Student: The target is the toxin component of a toxin-antitoxin system from Actinomycetota.

Target sequence: MKIHESARKHGVADEDIVHAIDHALVIDDIGEEPDRWLVLGPDRAANMLEVVVLTTVEGTQLAIHAMRMRPAYEQLLRS

Starting antibody Fv: VH: QVQLVQSGAEVKKPGSSVKVSCKASGYTFGESAMSWVRQAPGQGLEWMGRIELYFGGINYAQKFQGRVTITADKSTSTAYMELSSLRSEDTAVYYCARPLTDDDLSTNLAYWGQGTTVTVSS VL: QSVLTQPPSASGTPGQRVTISCSGSSSDIRRLILNWYQQLPGTAPKLLIYDNSERPRGVPDRFSGSKSGTSASLAISGLQSEDEADYYCAAYDLRLHVTVFGGGIKLTVL

The predicted pose of the binder on its target:
Amino acid sequence: MKIHESARKHGVADEDIVHAIDHALVIDDIGEEPDRWLVLGPDRAANMLEVVVLTTVEGTQLAIHAMRMRPAYEQLLRS
Amino acid sequence: QVQLVQSGAEVKKPGSSVKVSCKASGYTFGESAMSWVRQAPGQGLEWMGRIELYFGGINYAQKFQGRVTITADKSTSTAYMELSSLRSEDTAVYYCARPLTDDDLSTNLAYWGQGTTVTVSS
Amino acid sequence: QSVLTQPPSASGTPGQRVTISCSGSSSDIRRLILNWYQQLPGTAPKLLIYDNSERPRGVPDRFSGSKSGTSASLAISGLQSEDEADYYCAAYDLRLHVTVFGGGIKLTVL
């Protein structure tokens, strides 16, 4: 997992981004060219984060967005 | 101040193409998306497509797939929409619009250009 | 692709609360992000509500949005004559990365 500078602009620590990905409650396919994934998962203090991850053609994952989960995405937690 | 300034009105013949420009200022153009929306006279809004400039990605509405091409020139901070094989029903006002924020999940259209009237007549 | 249905018109009197609806025809509306736009005659649309219920800076709090199940609502309290406009709901499909507008609803203030 690599973390792009764009994922840090809302002040989420790299370790919290990784924690949210590793403990994801939702992983949702949100795009193509490149492949994009919405991840909803907790930080190390159990606050819900929204994270966007790109998957390159080589299979490398790059986090490009991370912040406290916005209320609009709470519906995805209700499967 | 975010501003989107579009090219002027155009009159086109059926079968031709039109290319509308949208010059952006007041933000980092290469870090945000740009959408195109049209509105025929007396009709509703119709989303045509979006270009995502930072990490790439172009998406078109199915209705326009194959006729619309959305491009951008980061050096001039200008987005373009080209519509080919024009028909009379393509007569409309064409808008560019961008989201409120420049994050990857921003899905709204908060800042709008002034609109470009394209008239298709024989 | 999702289809959003709006009634063609609505009306109210000054001071009333009116509710404008928007319903989906797709079982996937749970994955859609709903936005609302106001369009005054001869002008570009204006964003009123984003992310289902958030108001941009400068939009009065008498405008409110909500989403439940397969439908969304825009409520306007304290209706004013300047609220006479066309109102569009729009959905962003997170899977397809496309936006779909509803057909629009003309609000008349009597």

Tutor: Every structure and binding outcome here is a computed prediction, with no measurement behind it.

Student: Numbering each chain sequentially, if you tried VH Phe55 to Ile with VL His97 to Leu, what would you anticipate?

Tutor: A large decline in predicted binding. VH Phe55 rests against target His4, Ser6, Leu54 and Ile64, while VL His97 touches target Ile30 and hydrogen-bonds to its backbone. The variant cannot be placed reliably on the target, and neither substitution can be blamed alone. The start remains our reference.

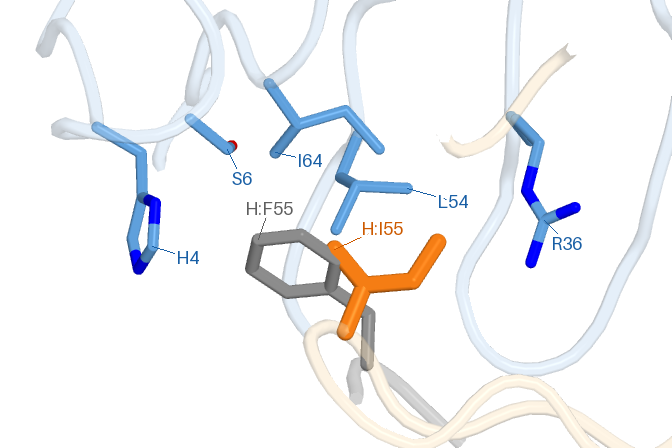
VH Phe55 to Ile, with the old side chain gray, the new one orange, and target His4, Ser6, Arg36, Leu54 and Ile64 blue. Throughout, dashed lines are the polar contacts of just the one model drawn; some don't hold up in repeat predictions, and the text doesn't count them.

Student: Suppose VH Asp104 to Pro were introduced. What would happen?

Tutor: Binding is predicted to improve, and this becomes the reference. The CDR-H3 residue trades a salt bridge with target Arg36 for packing against target His65 and a backbone hydrogen bond to target Arg70. Next door, VH Leu105 leaves target Val52 for Ile30 and Leu38, and VH Ser106 bonds to target Arg70. Proline restricts the backbone, which may settle the loop favorably.

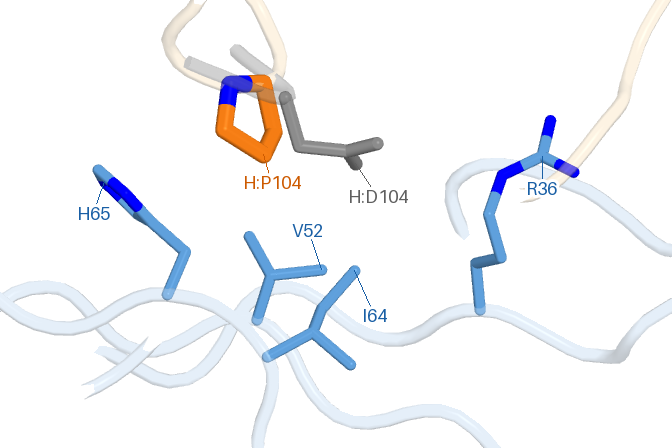
VH Asp104 to Pro, with target Arg36, Val52, Ile64 and His65.

Student: How would you describe the impact of VH Gly30 to Ser?

Tutor: Negligible, by prediction, so the reference stands. Neither residue makes lasting contact from this CDR-H1 position. The contacts of VH Leu105 with target Ile30 and VH Ser106 with target Arg70 disappear at no evident cost.

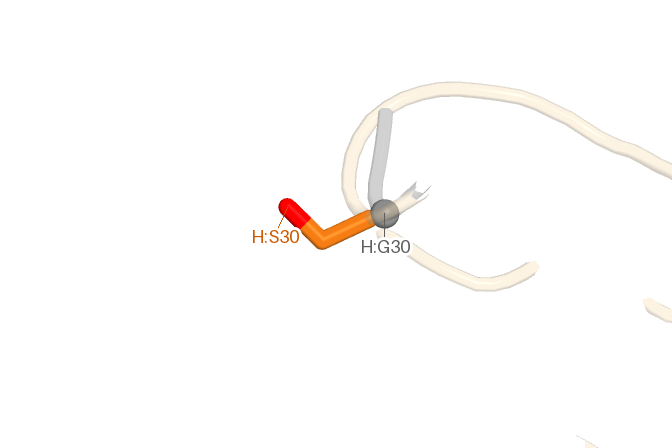
VH Gly30 to Ser, with no target residue near enough to show.

Student: Can I order VH Pro104 to Gly with VL Leu94 to Gly without losing binding?

Tutor: No, expected binding drops sharply, and no dependable bound arrangement emerges. The proline lay against target His65, and the CDR-L3 leucine against target Tyr73 and Leu76. Glycines remove packing surface and loosen loops, a plausible cause, though this step cannot separate the two.

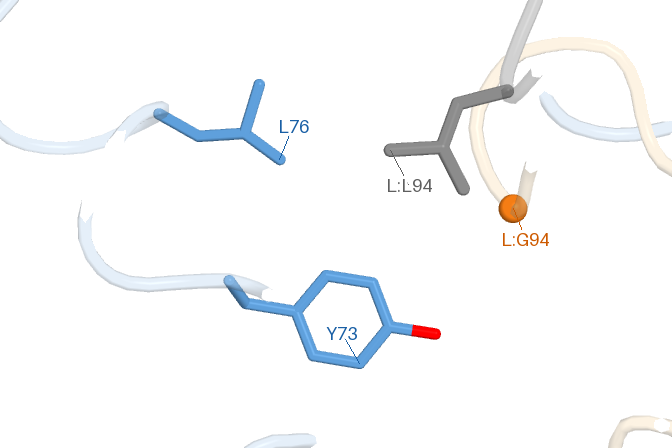
VL Leu94 to Gly, with target Tyr73 and Leu76.

Student: What does VH Pro104 to Gln do to affinity?

Tutor: Nothing meaningful; predicted affinity holds steady. Glutamine keeps the contact with target His65, adds Ile64, and hydrogen-bonds to target Arg36 in place of Arg70. Salt bridges also form from VH Glu52 to target Arg36 and VL Asp51 to target Arg70. Different contacts apparently serve equally well, and proline stays.

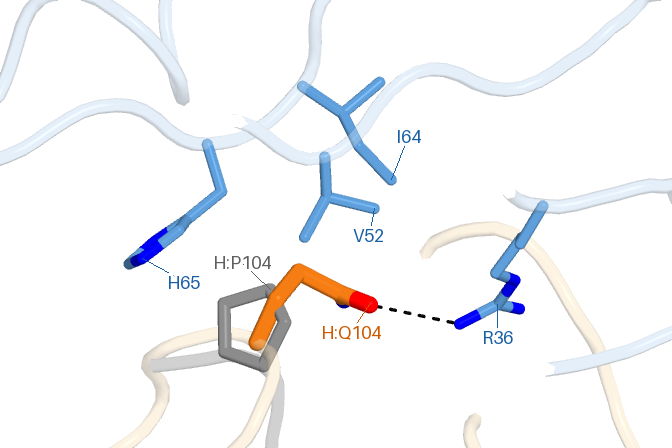
VH Pro104 to Gln, with target Arg36, Val52, Ile64 and His65.

Student: If you tried VH Tyr54 to Glu with VH Pro104 to Asp, what would you expect?

Tutor: Essentially no change in computed binding, so neither is kept. In CDR-H2, tyrosine leaned on target Ser6, which glutamate only grazes. Aspartate restores the salt bridge to target Arg36. It fared worse than proline earlier, and the contacts don't clearly explain why this pair breaks even.

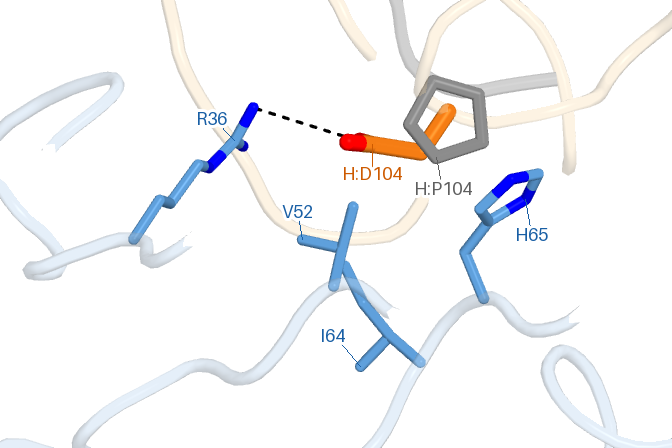
VH Pro104 to Asp, with target Arg36, Val52, Ile64 and His65.

Student: Suppose we introduced VL Arg30 to Tyr. What would happen?

Tutor: Little change is predicted. This CDR-L1 arginine just brushes target Gln75 and Ser79. Tyrosine makes a backbone hydrogen bond to target Gln75, and both bonds to and lies against target Arg78. Extra contacts need not make a better design, and the reference stands.

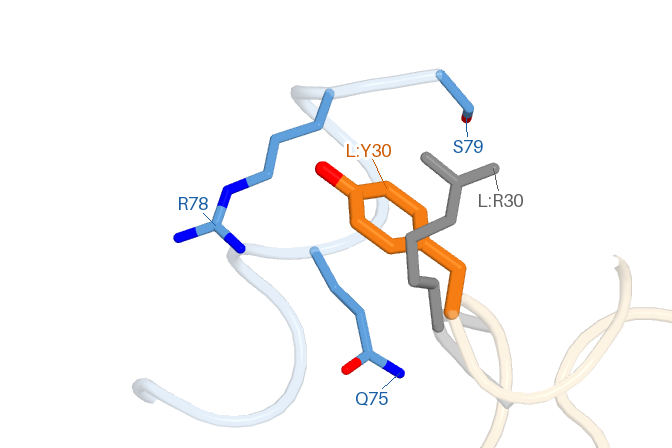
VL Arg30 to Tyr, with target Gln75, Arg78 and Ser79.

Student: How would you describe the impact of VL Leu94 to Met?

Tutor: Negligible in the predictions, so leucine stays. Methionine covers the same target residues, Tyr73 and Leu76, and also reaches Gln75. This helical patch seems content with either hydrophobic side chain.

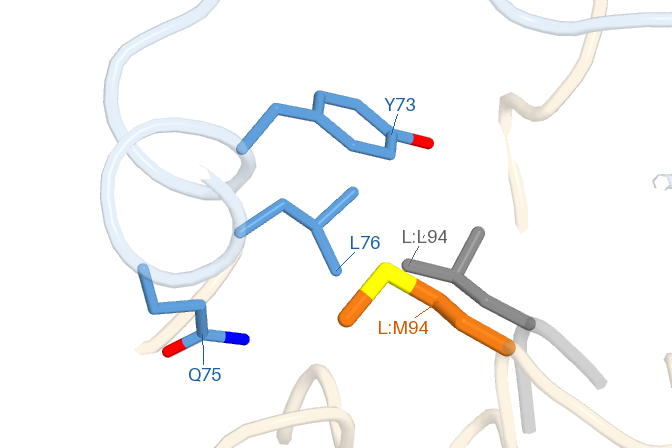
VL Leu94 to Met, with target Tyr73, Gln75 and Leu76.

Student: Can I order VH Leu105 to Met without worrying about binding?

Tutor: Yes, it is expected to hold steady, though the reference keeps leucine. Both residues nestle against target Ile30, Leu38 and Tyr73, with a backbone hydrogen bond to that tyrosine. Similar size and nonpolar character probably make them interchangeable.

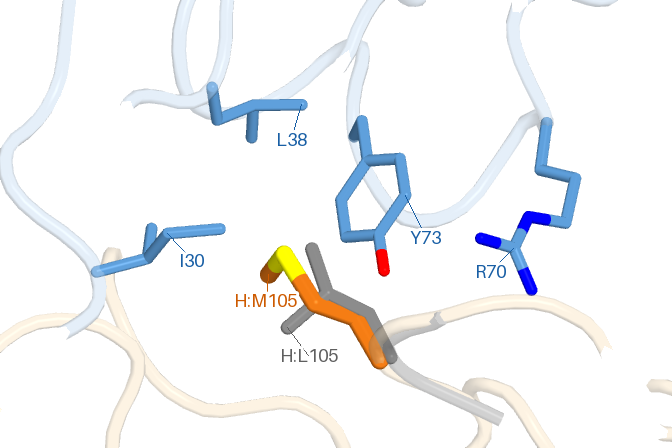
VH Leu105 to Met, with target Ile30, Leu38, Arg70 and Tyr73.

Student: What does VH Asp103 to Gln with VL His97 to Trp do to affinity?

Tutor: It lowers predicted affinity, so both are dropped. The aspartate had a salt bridge to target Lys9 and a hydrogen bond to target His10; neutral glutamine merely rests against target His10 and Met67. Tryptophan spreads across target Ile30, Leu38 and Tyr73, bonding to the backbone of Asp29 instead of Ile30. Lost charge, added bulk or both could be responsible.

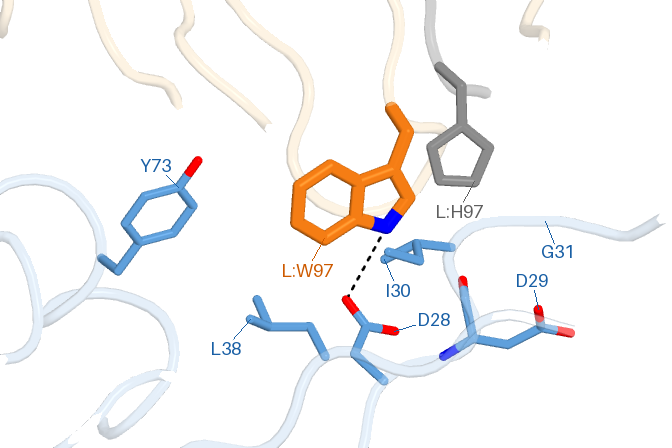
VL His97 to Trp, with target Asp28, Asp29, Ile30, Gly31, Leu38 and Tyr73.

Student: If you tried VH Asp102 to Phe with VL Arg30 to Tyr, what would you anticipate?

Tutor: Essentially the same predicted binding, and the same reference. Phenylalanine gives up a salt bridge with target Lys9, and this time the tyrosine only skims target Gln75 and Leu76. That bridge looks dispensable, perhaps because VH Asp103 pairs with the same lysine.

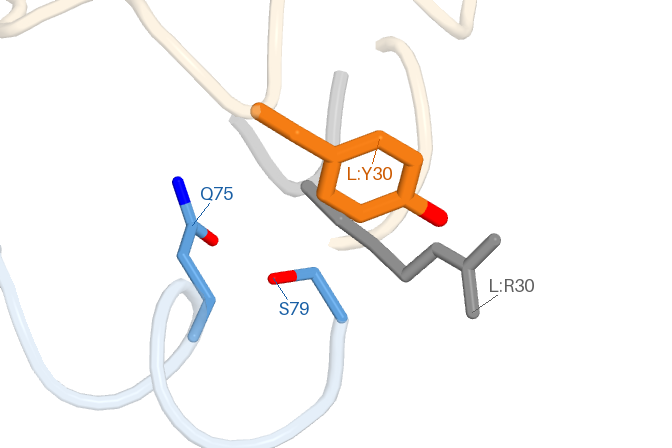
VL Arg30 to Tyr, with target Gln75 and Ser79.

Student: Suppose VL Ile33 to Thr were introduced. What then?

Tutor: Modelled binding hardly changes, and isoleucine stays. It sits against target Ala72 and Tyr73, whereas the smaller threonine scarcely reaches that tyrosine. Either this CDR-L1 packing matters little, or shifts elsewhere compensate, such as a backbone hydrogen bond from VH Gly56 to target Arg36.

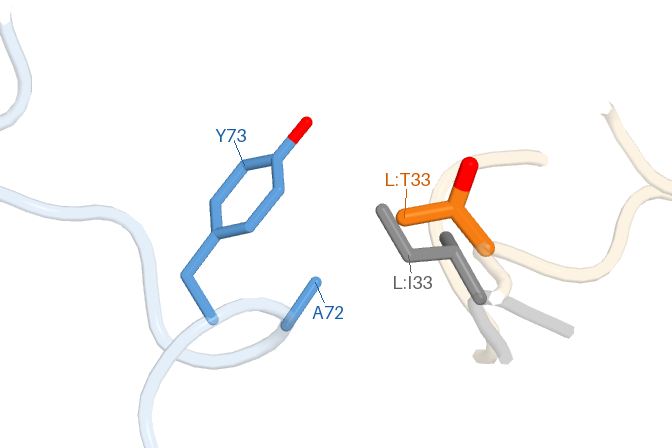
VL Ile33 to Thr, with target Ala72 and Tyr73.

Student: How would you describe the impact of VL His97 to Pro?

Tutor: Positive, by prediction, and it joins the reference. Proline loses histidine's hydrogen bond to the backbone of target Ile30 and most of the packing there, so local contacts don't explain the gain. Elsewhere, VH Glu52 and Gly56 engage target Arg36, and VH Pro104 meets target Ile64. A stiffer CDR-L3 may let the Fv sit differently.

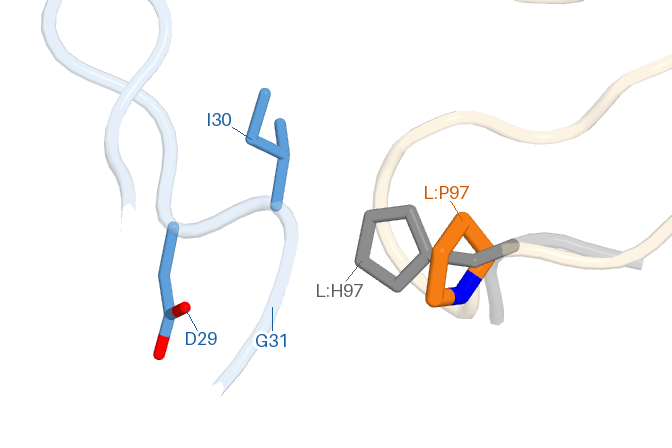
VL His97 to Pro, with target Asp29, Ile30 and Gly31.

Student: Can I order VH Glu52 to Trp without losing binding?

Tutor: No, binding is predicted to drop, so glutamate stays. Tryptophan lies against target Arg36 and Ile64 but cannot replace the salt bridge to that arginine. VH Gly56 loses its bond to it too, and positively charged VH Arg50 is now close by. The acid probably helps offset repulsion between the arginines.

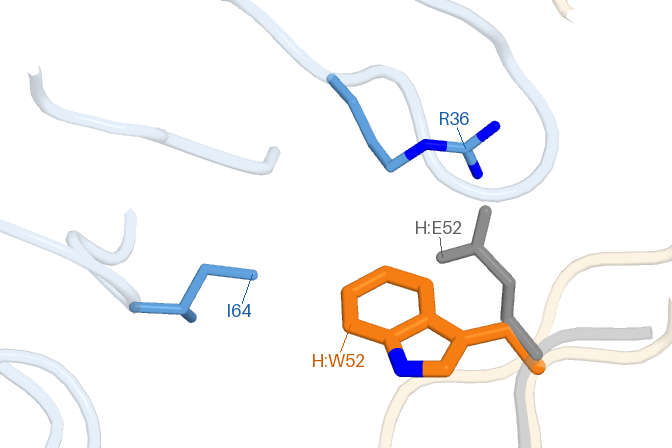
VH Glu52 to Trp, with target Arg36 and Ile64.

Student: What does VH Phe55 to Tyr do to affinity?

Tutor: It lowers computed affinity and is not kept. The ring retains target Leu54 and Ile64 but exchanges His4 for Pro34 and Arg36, while VH Glu52 and Gly56 lose their bonds to target Arg36. Accommodating a hydroxyl at this largely nonpolar spot may disturb the neighboring polar contacts.

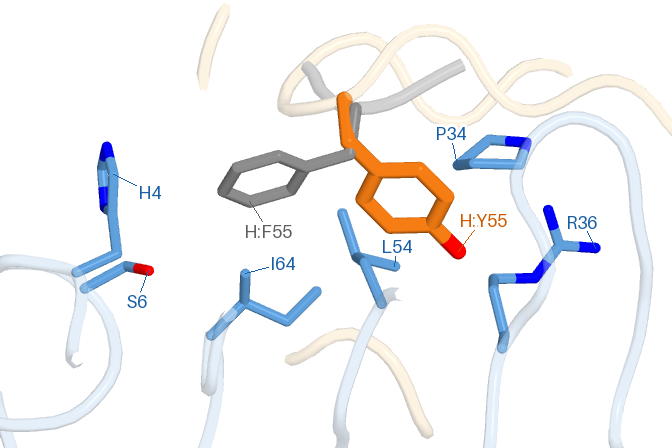
VH Phe55 to Tyr, with target His4, Ser6, Pro34, Arg36, Leu54 and Ile64.

Student: If you tried VH Asn108 to Gly with VL Ile29 to Ser, what would you expect?

Tutor: An improvement in predicted binding, so both enter the reference. Neither old residue holds a target contact, and of the new ones only serine grazes target Gln75. However, VH Pro104 regains its backbone bond to target Arg70, VH Leu105 returns to target Ile30, and VL Arg30 bonds to the backbone of target Arg78. The effect may be indirect, through loop shape, and neither substitution earns sole credit.

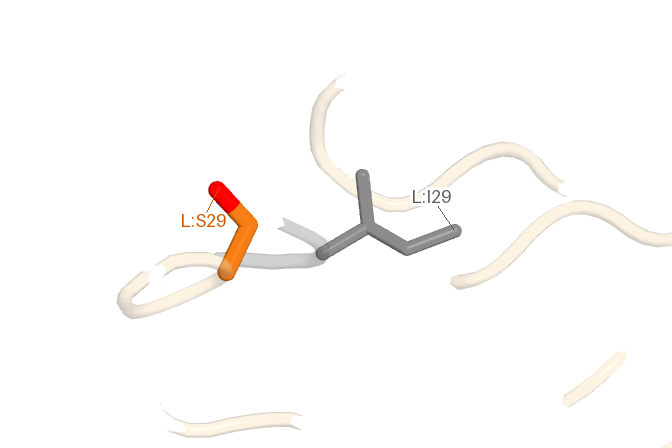
VL Ile29 to Ser, with no target residue near enough to show.

Student: Suppose VH Gly57 to Asp and VH Pro104 to His were introduced. What would happen?

Tutor: Binding is predicted to weaken greatly, so the reference stands. Aspartate forms a salt bridge with target Arg36, which glycine hardly reached, while histidine contacts target Arg36 and Ile64 instead of His65 and Arg70. VH Gly56 loses its bond to target Arg36, and VH Asp103 abandons target Lys9 and His10 for Arg70. Together they may crowd this region and displace CDR-H3.

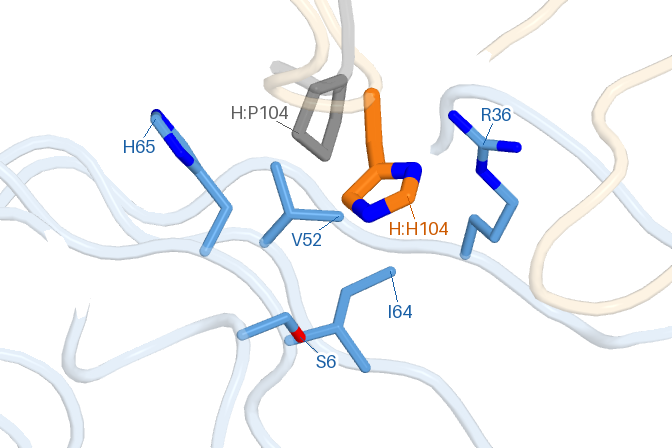
VH Pro104 to His, with target Ser6, Arg36, Val52, Ile64 and His65.

Student: How would you describe the impact of VH Asp103 to Asn with VH Pro104 to Met?

Tutor: Negative, by prediction, and neither is kept. Asparagine hydrogen-bonds to target His65 but lacks the links to Lys9 and His10. Methionine settles against target Arg36, Val52 and Ile64, without proline's backbone bond to target Arg70. The missing charge is again a suspect, but again it is not isolated.

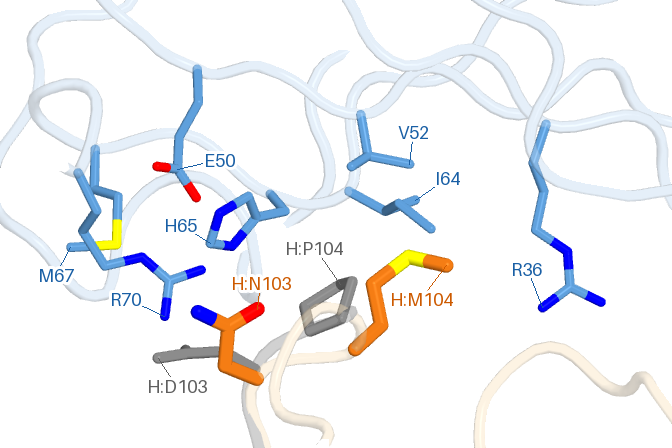
VH Asp103 to Asn and VH Pro104 to Met, with target Arg36, Glu50, Val52, Ile64, His65, Met67 and Arg70.

Student: Which design comes out best overall?

Tutor: The one carrying VH Asp104 to Pro, VH Asn108 to Gly, VL Ile29 to Ser and VL His97 to Pro. Its predicted binding is far better than the start's, and its interface is modelled with confidence.

Final design: VH: QVQLVQSGAEVKKPGSSVKVSCKASGYTFGESAMSWVRQAPGQGLEWMGRIELYFGGINYAQKFQGRVTITADKSTSTAYMELSSLRSEDTAVYYCARPLTDDPLSTGLAYWGQGTTVTVSS VL: QSVLTQPPSASGTPGQRVTISCSGSSSDSRRLILNWYQQLPGTAPKLLIYDNSERPRGVPDRFSGSKSGTSASLAISGLQSEDEADYYCAAYDLRLPVTVFGGGIKLTVL

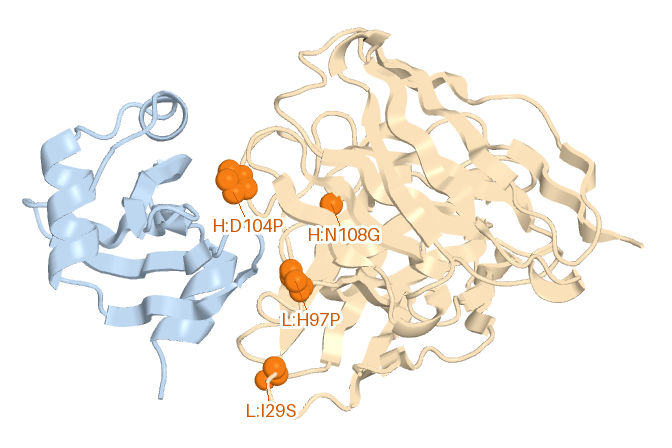
The whole final complex, with the target pale blue, the binder pale orange, and side chains that differ from the start as orange spheres.

Student: So what does this target want from a binder?

Tutor: The predictions favor hydrophobic packing at three places: phenylalanine at VH 55 against target His4, Leu54 and Ile64; leucine or methionine at VH 105 against target Ile30 and Leu38; and either of those at VL 94 against target Tyr73.

Around these, they favor complementary charges. VH Asp103 pairs with target Lys9, VL Asp51 with target Arg70, and VL Arg31 with target Asp28, although the two VL positions were never varied. Glutamate is preferred to tryptophan at VH 52, near target Arg36, even though its salt bridge comes and goes.

Loop shape seems to matter as well. The predictions favor proline at VL 97 and at VH 104, where glutamine does about as well, along with the pairing of VH Gly108 and VL Ser29.

They disfavor tyrosine at VH 55 and, on evidence from paired substitutions only, neutralizing VH Asp103, reducing VH 104 and VL 94 to glycine, combining VH Ile55 with VL Leu97, or combining VH Asp57 with VH His104. A new contact is best judged by what it displaces across the rest of the interface.